User: The target is a DUF2591 domain-containing protein from Burkholderiales, and the design is an 88-residue minibinder.

Target sequence: MKVAELEGALLDYWVARAQEIDGPFARGNYCFIRSGGADVIYSPSGDWARGGPIIEHARIQIVPQDVNHLRWSAYVDEGLKLGAVPVEQYGETPLVAAMRAYVASRFGDNVPDGGI

Starting binder: SPNTEYQKKFVAVVKREAAAGRESSEVAGEILYIMNAYRSVMAEPKPSKGKAKILLKRLEDYMRGQNLSDETIAAGEDVQKQGAALLA

Predicted structure:
Amino acid sequence: MKVAELEGALLDYWVARAQEIDGPFARGNYCFIRSGGADVIYSPSGDWARGGPIIEHARIQIVPQDVNHLRWSAYVDEGLKLGAVPVEQYGETPLVAAMRAYVASRFGDNVPDGGI
Amino acid sequence: SPNTEYQKKFVAVVKREAAAGRESSEVAGEILYIMNAYRSVMAEPKPSKGKAKILLKRLEDYMRGQNLSDETIAAGEDVQKQGAALLA
């Protein structure tokens, strides 16, 4: 599956995997993680409280830019696992673009199908 | 291509100055690593301006922190000027 096509719970799942969070899972329209003995919603692609710390830590560049009908571009240039070329991803919101860029910085342009 | 001549010249200058001992091999290695990425992006049929601009900025920031020969600095400035024109 292409990282550029990830959205919603599936995008959030792969962000959890990139964060090395143990045991993320999707149920219905949400991704969940185990926190404090409970399953809690994990939505870094839709919730700034979750996505903001990731953007800060990975130093993700976010640019308002219209590409392929998407209004935001995001770049990761540090901590790359797969080479020296910056990651470039797009999204309808800053968080979606940033989280796609973050996932791609860890796994490249593709992730395994399934996993939810 | 005429568009790659400044890039080739800069790579040659960086290698020459390091081989002569006028620049650190570690510094030359990092410059060439960044240039390899930039050349890879610019060799695509439809180069990403965003990626290319980031790599040129990273090159500039890295070189600014180093003790480099005047010839290396001048060749790097030519790459930056060409890049600015191509990516405008």

How does this binder sit on the target?

Expert: Mainly through its second and third helices. On helix 2, Y33 and A37 rest against target A84, while A37 and V41 meet target V85. On helix 3, K51 lies against target V85 and E88, I54 covers target Y75, D77 and P86, L55 also meets that proline, and R58 forms a salt bridge with target D77. Between the helices, binder S48 hydrogen-bonds to target E88.

The structures are computed, and every effect on binding is a model's judgment of the predicted interface, not a measurement. Each round makes a replacement in the baseline, meaning the best design so far.

User: What does R58F do?

Expert: The modelled interaction gets much weaker. Arginine pairs with the negative charge of target D77, which a phenylalanine ring cannot do, and the model no longer places the binder reliably.

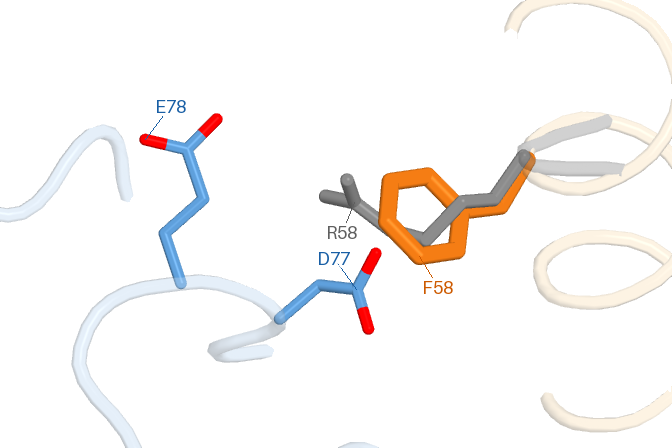
R58F overlaid on the baseline pose near target D77 and E78, with the old side chain gray, the new one orange and target residues blue. Each close-up shows one of several predicted models, with close polar atoms joined by dashes; the discussion ignores those that don't recur across predictions.

User: And K51R?

Expert: It underperforms badly in silico. Lysine lies along target V85 and E88, whereas the arginine variant has no dependable pose. Both are positive, so the broader tip of arginine may be the difficulty.

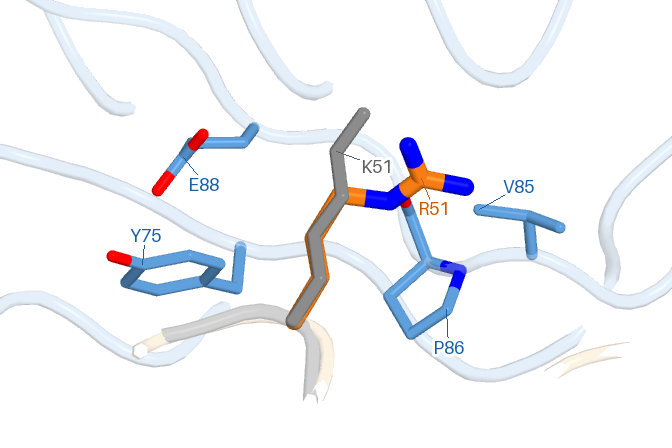
K51R laid onto the baseline pose, with target Y75, V85, P86 and E88.

User: How does G50W fare?

Expert: It is predicted to bind far worse. This helix 3 glycine only grazes target Y75 and E88. With tryptophan the binder's placement becomes uncertain, perhaps because there is no room for the rings.

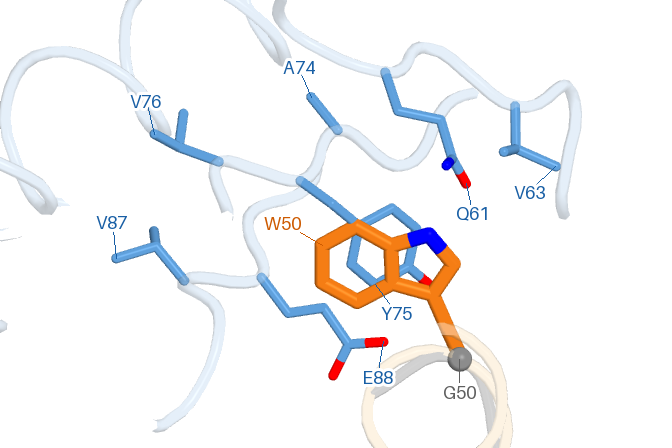
G50W superimposed on the baseline, near target Q61, V63, Y75 and E88.

User: What about L55Y?

Expert: That is computed to be strongly unfavorable. Leucine makes a nonpolar contact with target P86. Tyrosine is longer and ends in a polar hydroxyl, which may spoil the fit, though there is no trustworthy pose to confirm it.

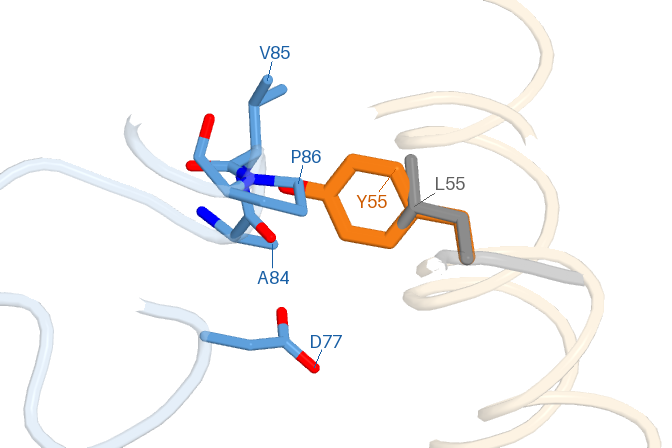
L55Y on the baseline pose beside target D77, A84, V85 and P86.

User: What happens with R58L?

Expert: By the model, it is much less likely to bind. Leucine has neither the reach nor the charge for arginine's salt bridge to target D77, and no clear binding arrangement emerges.

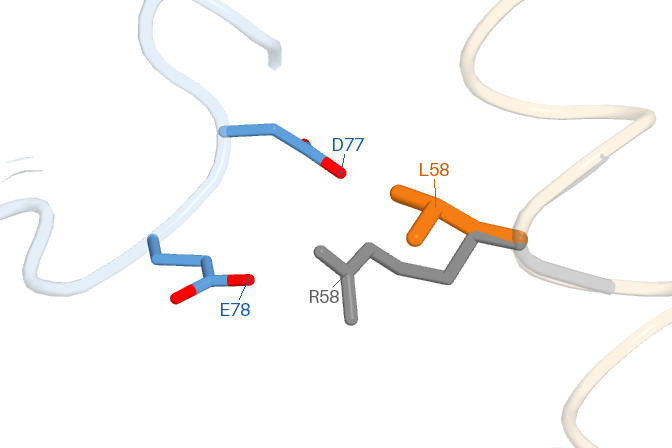
R58L overlaid on the baseline, facing target D77 and E78.

User: And G50M?

Expert: The modelled interaction weakens sharply. Methionine is more flexible than tryptophan, yet it also leaves the pose unresolved. Even a pliable side chain may crowd target Y75 and E88, where glycine passes close by.

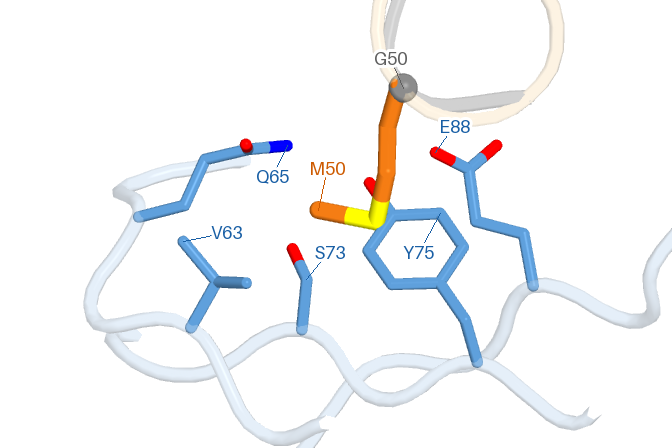
G50M in the baseline pose, with target V63, Y75 and E88.

User: What does G50H give?

Expert: It too is predicted to bind much worse. Histidine could in principle hydrogen-bond to target Y75 or E88, but the model cannot settle on a complex. Polarity apparently does not make up for the added bulk.

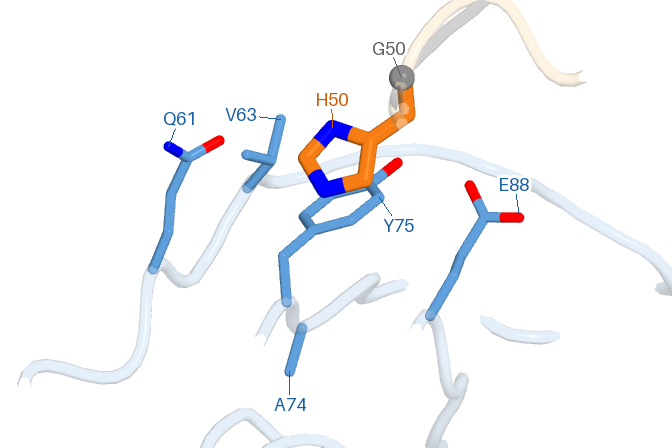
G50H superimposed on the baseline near target Q61, Y75 and E88.

User: How about I54G?

Expert: This replacement underperforms by a wide margin in silico. Isoleucine spans target Y75, D77 and P86, and without its side chain the binder has no convincing placement. Glycine probably leaves a gap and may also loosen helix 3.

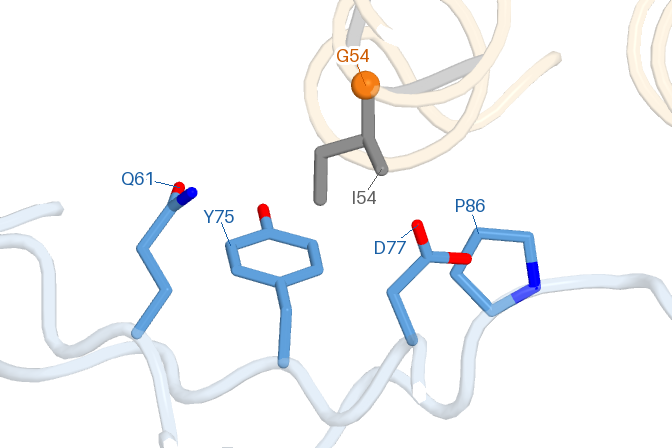
I54G laid onto the baseline pose, with target Y75, D77 and P86.

User: And R58H?

Expert: It is computed to be highly unfavorable. Histidine is shorter than arginine and mostly uncharged at neutral pH, so it is probably a poor partner for target D77. The resulting pose is unreliable.

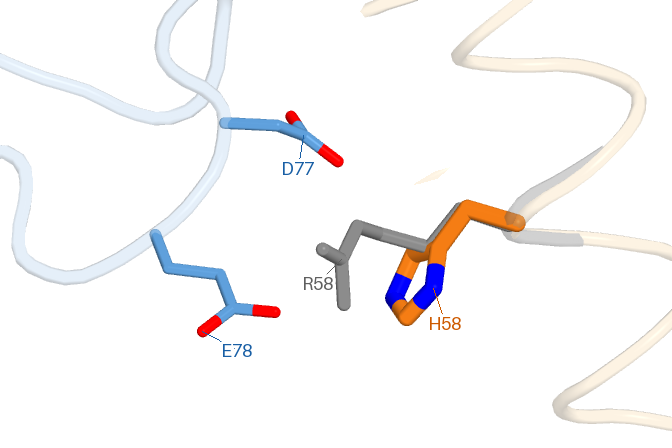
R58H on the baseline pose next to target D77 and E78.

User: What does A37L do on helix 2?

Expert: The binder becomes far less likely to bind, by the model. Alanine's methyl group sits against target A84 and V85. Leucine keeps the nonpolar character but yields no secure pose, suggesting that space is tight.

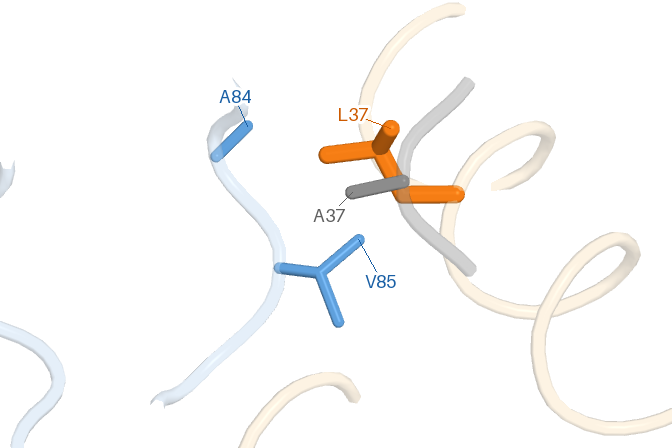
A37L beside target A84 and V85.

User: And A37D?

Expert: Predicted binding is much worse. Aspartate brings a charge to the nonpolar patch of target A84 and V85, where shedding its water would likely be costly. The complex is too uncertain to show new contacts.

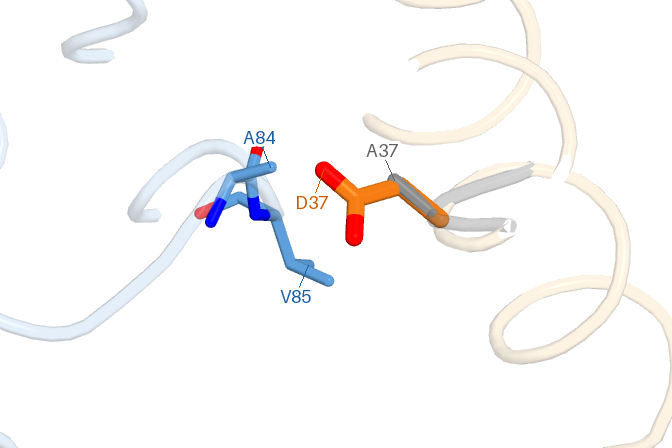
A37D overlaid on the baseline near target A84 and V85.

User: What about R58M?

Expert: The modelled interaction is far weaker, so the starting design remains the baseline. Methionine is long and flexible like arginine but cannot form a salt bridge with target D77, and its pose is doubtful. Length without charge seems insufficient.

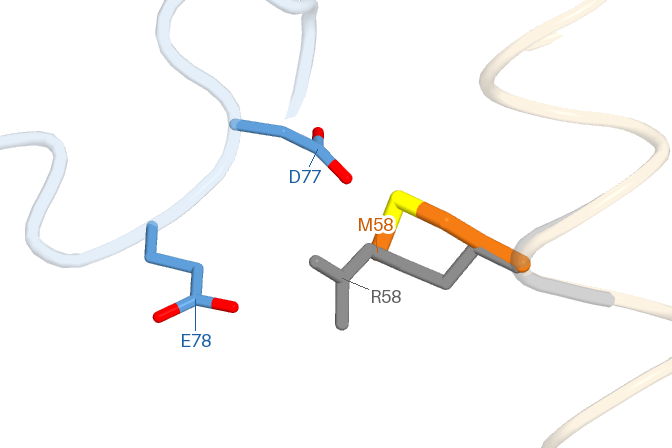
R58M superimposed on the baseline, with target D77 and E78.

User: How does R58K compare?

Expert: It outperforms the start in silico and becomes the baseline. Lysine keeps the salt bridge to target D77, and it also touches target L82 and hydrogen-bonds to that residue's backbone. Binder E30, I34 and Y62 gain contact with the same leucine, while Y33 and A37 leave target A84. The benefit plausibly comes from keeping the positive charge while engaging more of this target loop.

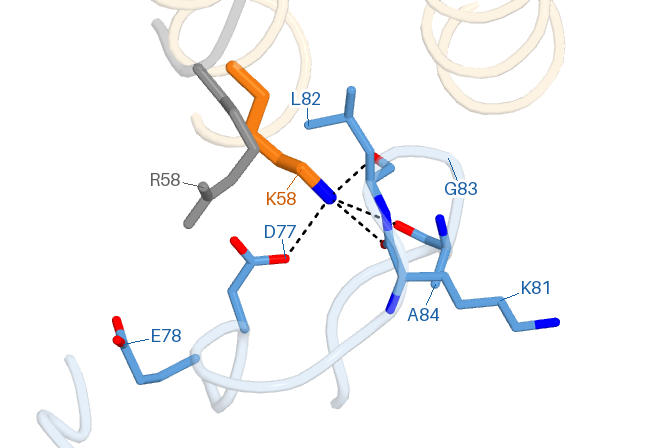
R58K with target D77, E78 and K81 through A84.

User: What does E30N do from there?

Expert: It is predicted to bind better, and it is carried forward alongside K58. Both glutamate and asparagine at this helix 2 position lie against target L82, and binder Y62 loses its contact with that leucine, so the contacts do not explain the gain. One possibility is that a shorter, neutral amide is easier to accommodate beside a hydrophobic side chain than a carboxylate is.

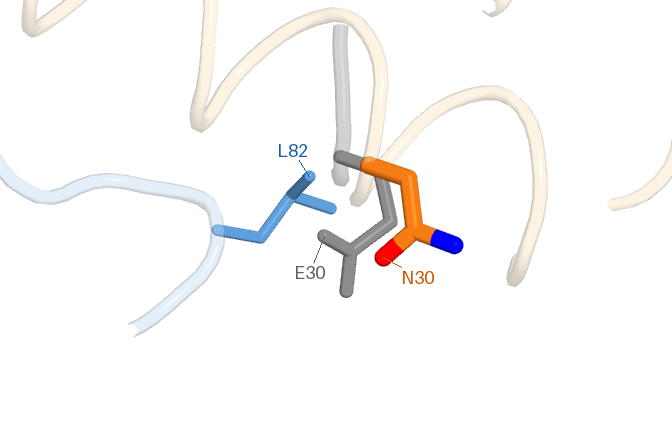
E30N next to target L82.

User: And K58R, with N30 in place?

Expert: The modelled interaction gets stronger, making N30 with R58 the baseline. Alongside N30, lysine shows only the salt bridge to target D77. Arginine keeps that bridge, leans on target L82 and hydrogen-bonds to the backbone of target L82 and A84, as its guanidinium group can donate in several directions. Lysine is favored with E30 and arginine with N30, so the preference at one position depends on another.

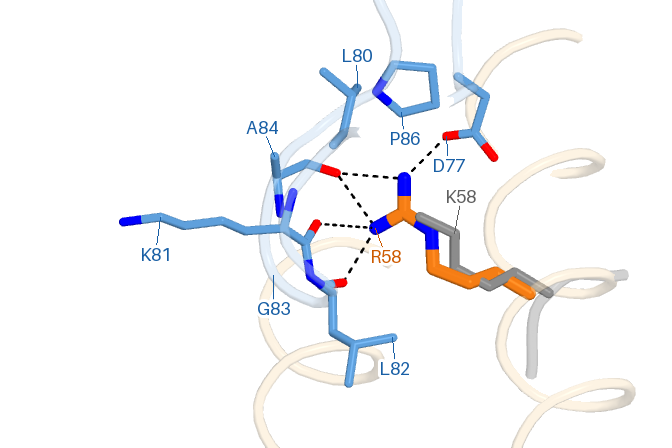
K58R with target D77, L82, A84 and their neighbors.

User: What happens with G50L?

Expert: It underperforms the baseline heavily in silico. Glycine just brushes target Y75, whereas leucine contacts target V63 and Y75, and binder K51 also reaches that tyrosine. These added contacts do not account for the drop. As with the other replacements here, bulk may keep helix 3 from seating well.

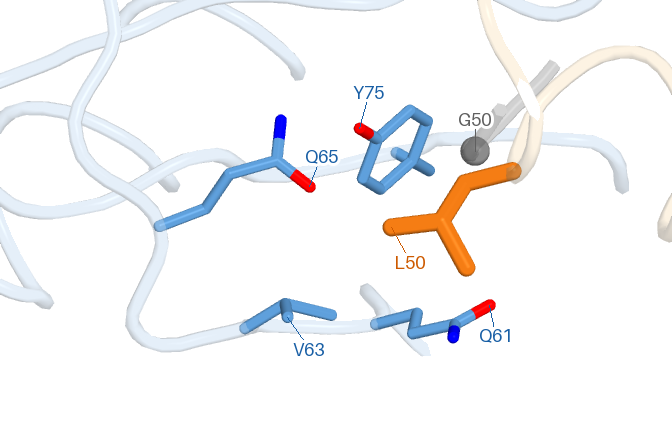
G50L among target Q61, V63, Q65 and Y75.

User: What about Q82E in the binder?

Expert: Predicted binding is essentially unchanged, and the baseline keeps Q82. This position is on helix 4, where neither glutamine nor glutamate makes lasting contact with the target, which probably explains why the added charge matters so little.

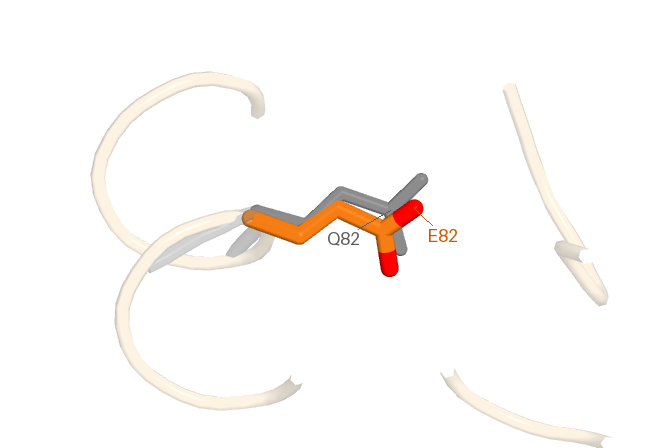
Binder Q82E, with no target residue near enough to draw.

User: And I34W?

Expert: It is computed to be very unfavorable. Isoleucine on helix 2 rests against target L82. Tryptophan keeps that contact and reaches target L80, but binder R58 loses both its packing and its backbone hydrogen bond with target L82, and binder K51 leaves target V85. The large ring seems to gain its contact at the expense of others.

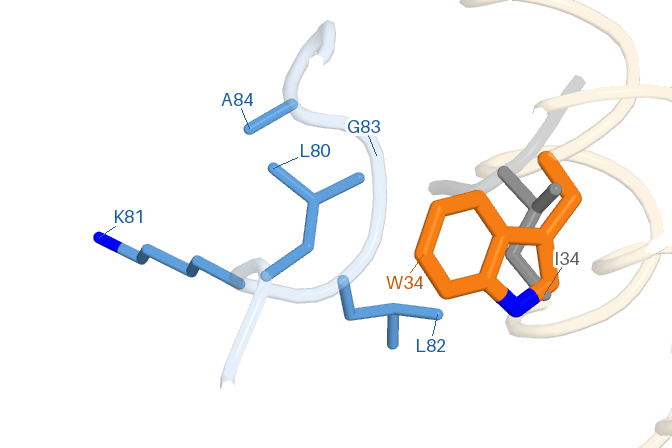
I34W beside target residues L80 through A84.

User: How does R58Y fare?

Expert: It is much less likely to bind, by the model, and the baseline stands. Arginine links target D77 with the backbone of target L82 and A84. Tyrosine's neutral hydroxyl is unlikely to reproduce that network, and the model finds no credible placement.

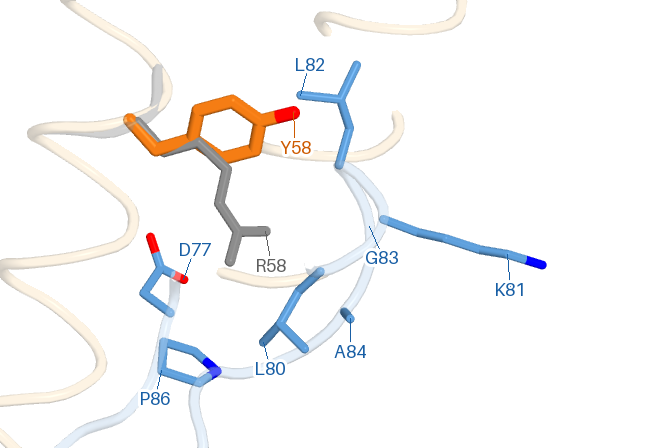
R58Y laid onto the baseline pose near target D77, L82 and A84.

User: Which design comes out best overall?

Expert: The one with N30 and R58, which is predicted to bind far better than the start and has a confidently modelled interface. Because position 58 returns to arginine, E30N is the only net replacement.

Final binder: SPNTEYQKKFVAVVKREAAAGRESSEVAGNILYIMNAYRSVMAEPKPSKGKAKILLKRLEDYMRGQNLSDETIAAGEDVQKQGAALLA

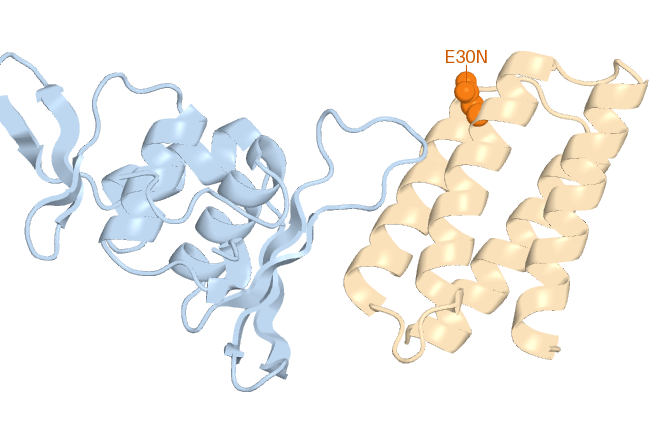
The final complex, with the target pale blue, the binder pale orange and the changed side chain, N30, as orange spheres.

User: What does this target want from a binder?

Expert: The predictions favor a long, positive side chain at binder position 58 to pair with target D77, preferably arginine when N30 is present, since it then also reaches the backbone of target L82 and A84. They favor surrounding target L82 with binder N30, Y33 and I34, with neutral asparagine preferred to glutamate at 30.

Nonpolar side chains of modest size carry much of the rest: binder I54 over target Y75, D77 and P86, L55 on target P86, V41 on target V85, and the small A37 against target G83. Binder K51 lies along target V85 and E88, and S48 hydrogen-bonds to that glutamate. Binder Y33, V41 and S48 are never varied, so their roles rest on modelled contacts alone.

The predictions disfavor uncharged residues at binder position 58, bulky replacements for G50, leucine or aspartate at 37, large aromatics at 34 or 55, arginine at 51, and removing the side chain at 54. Touching more of the target does not by itself improve predicted binding.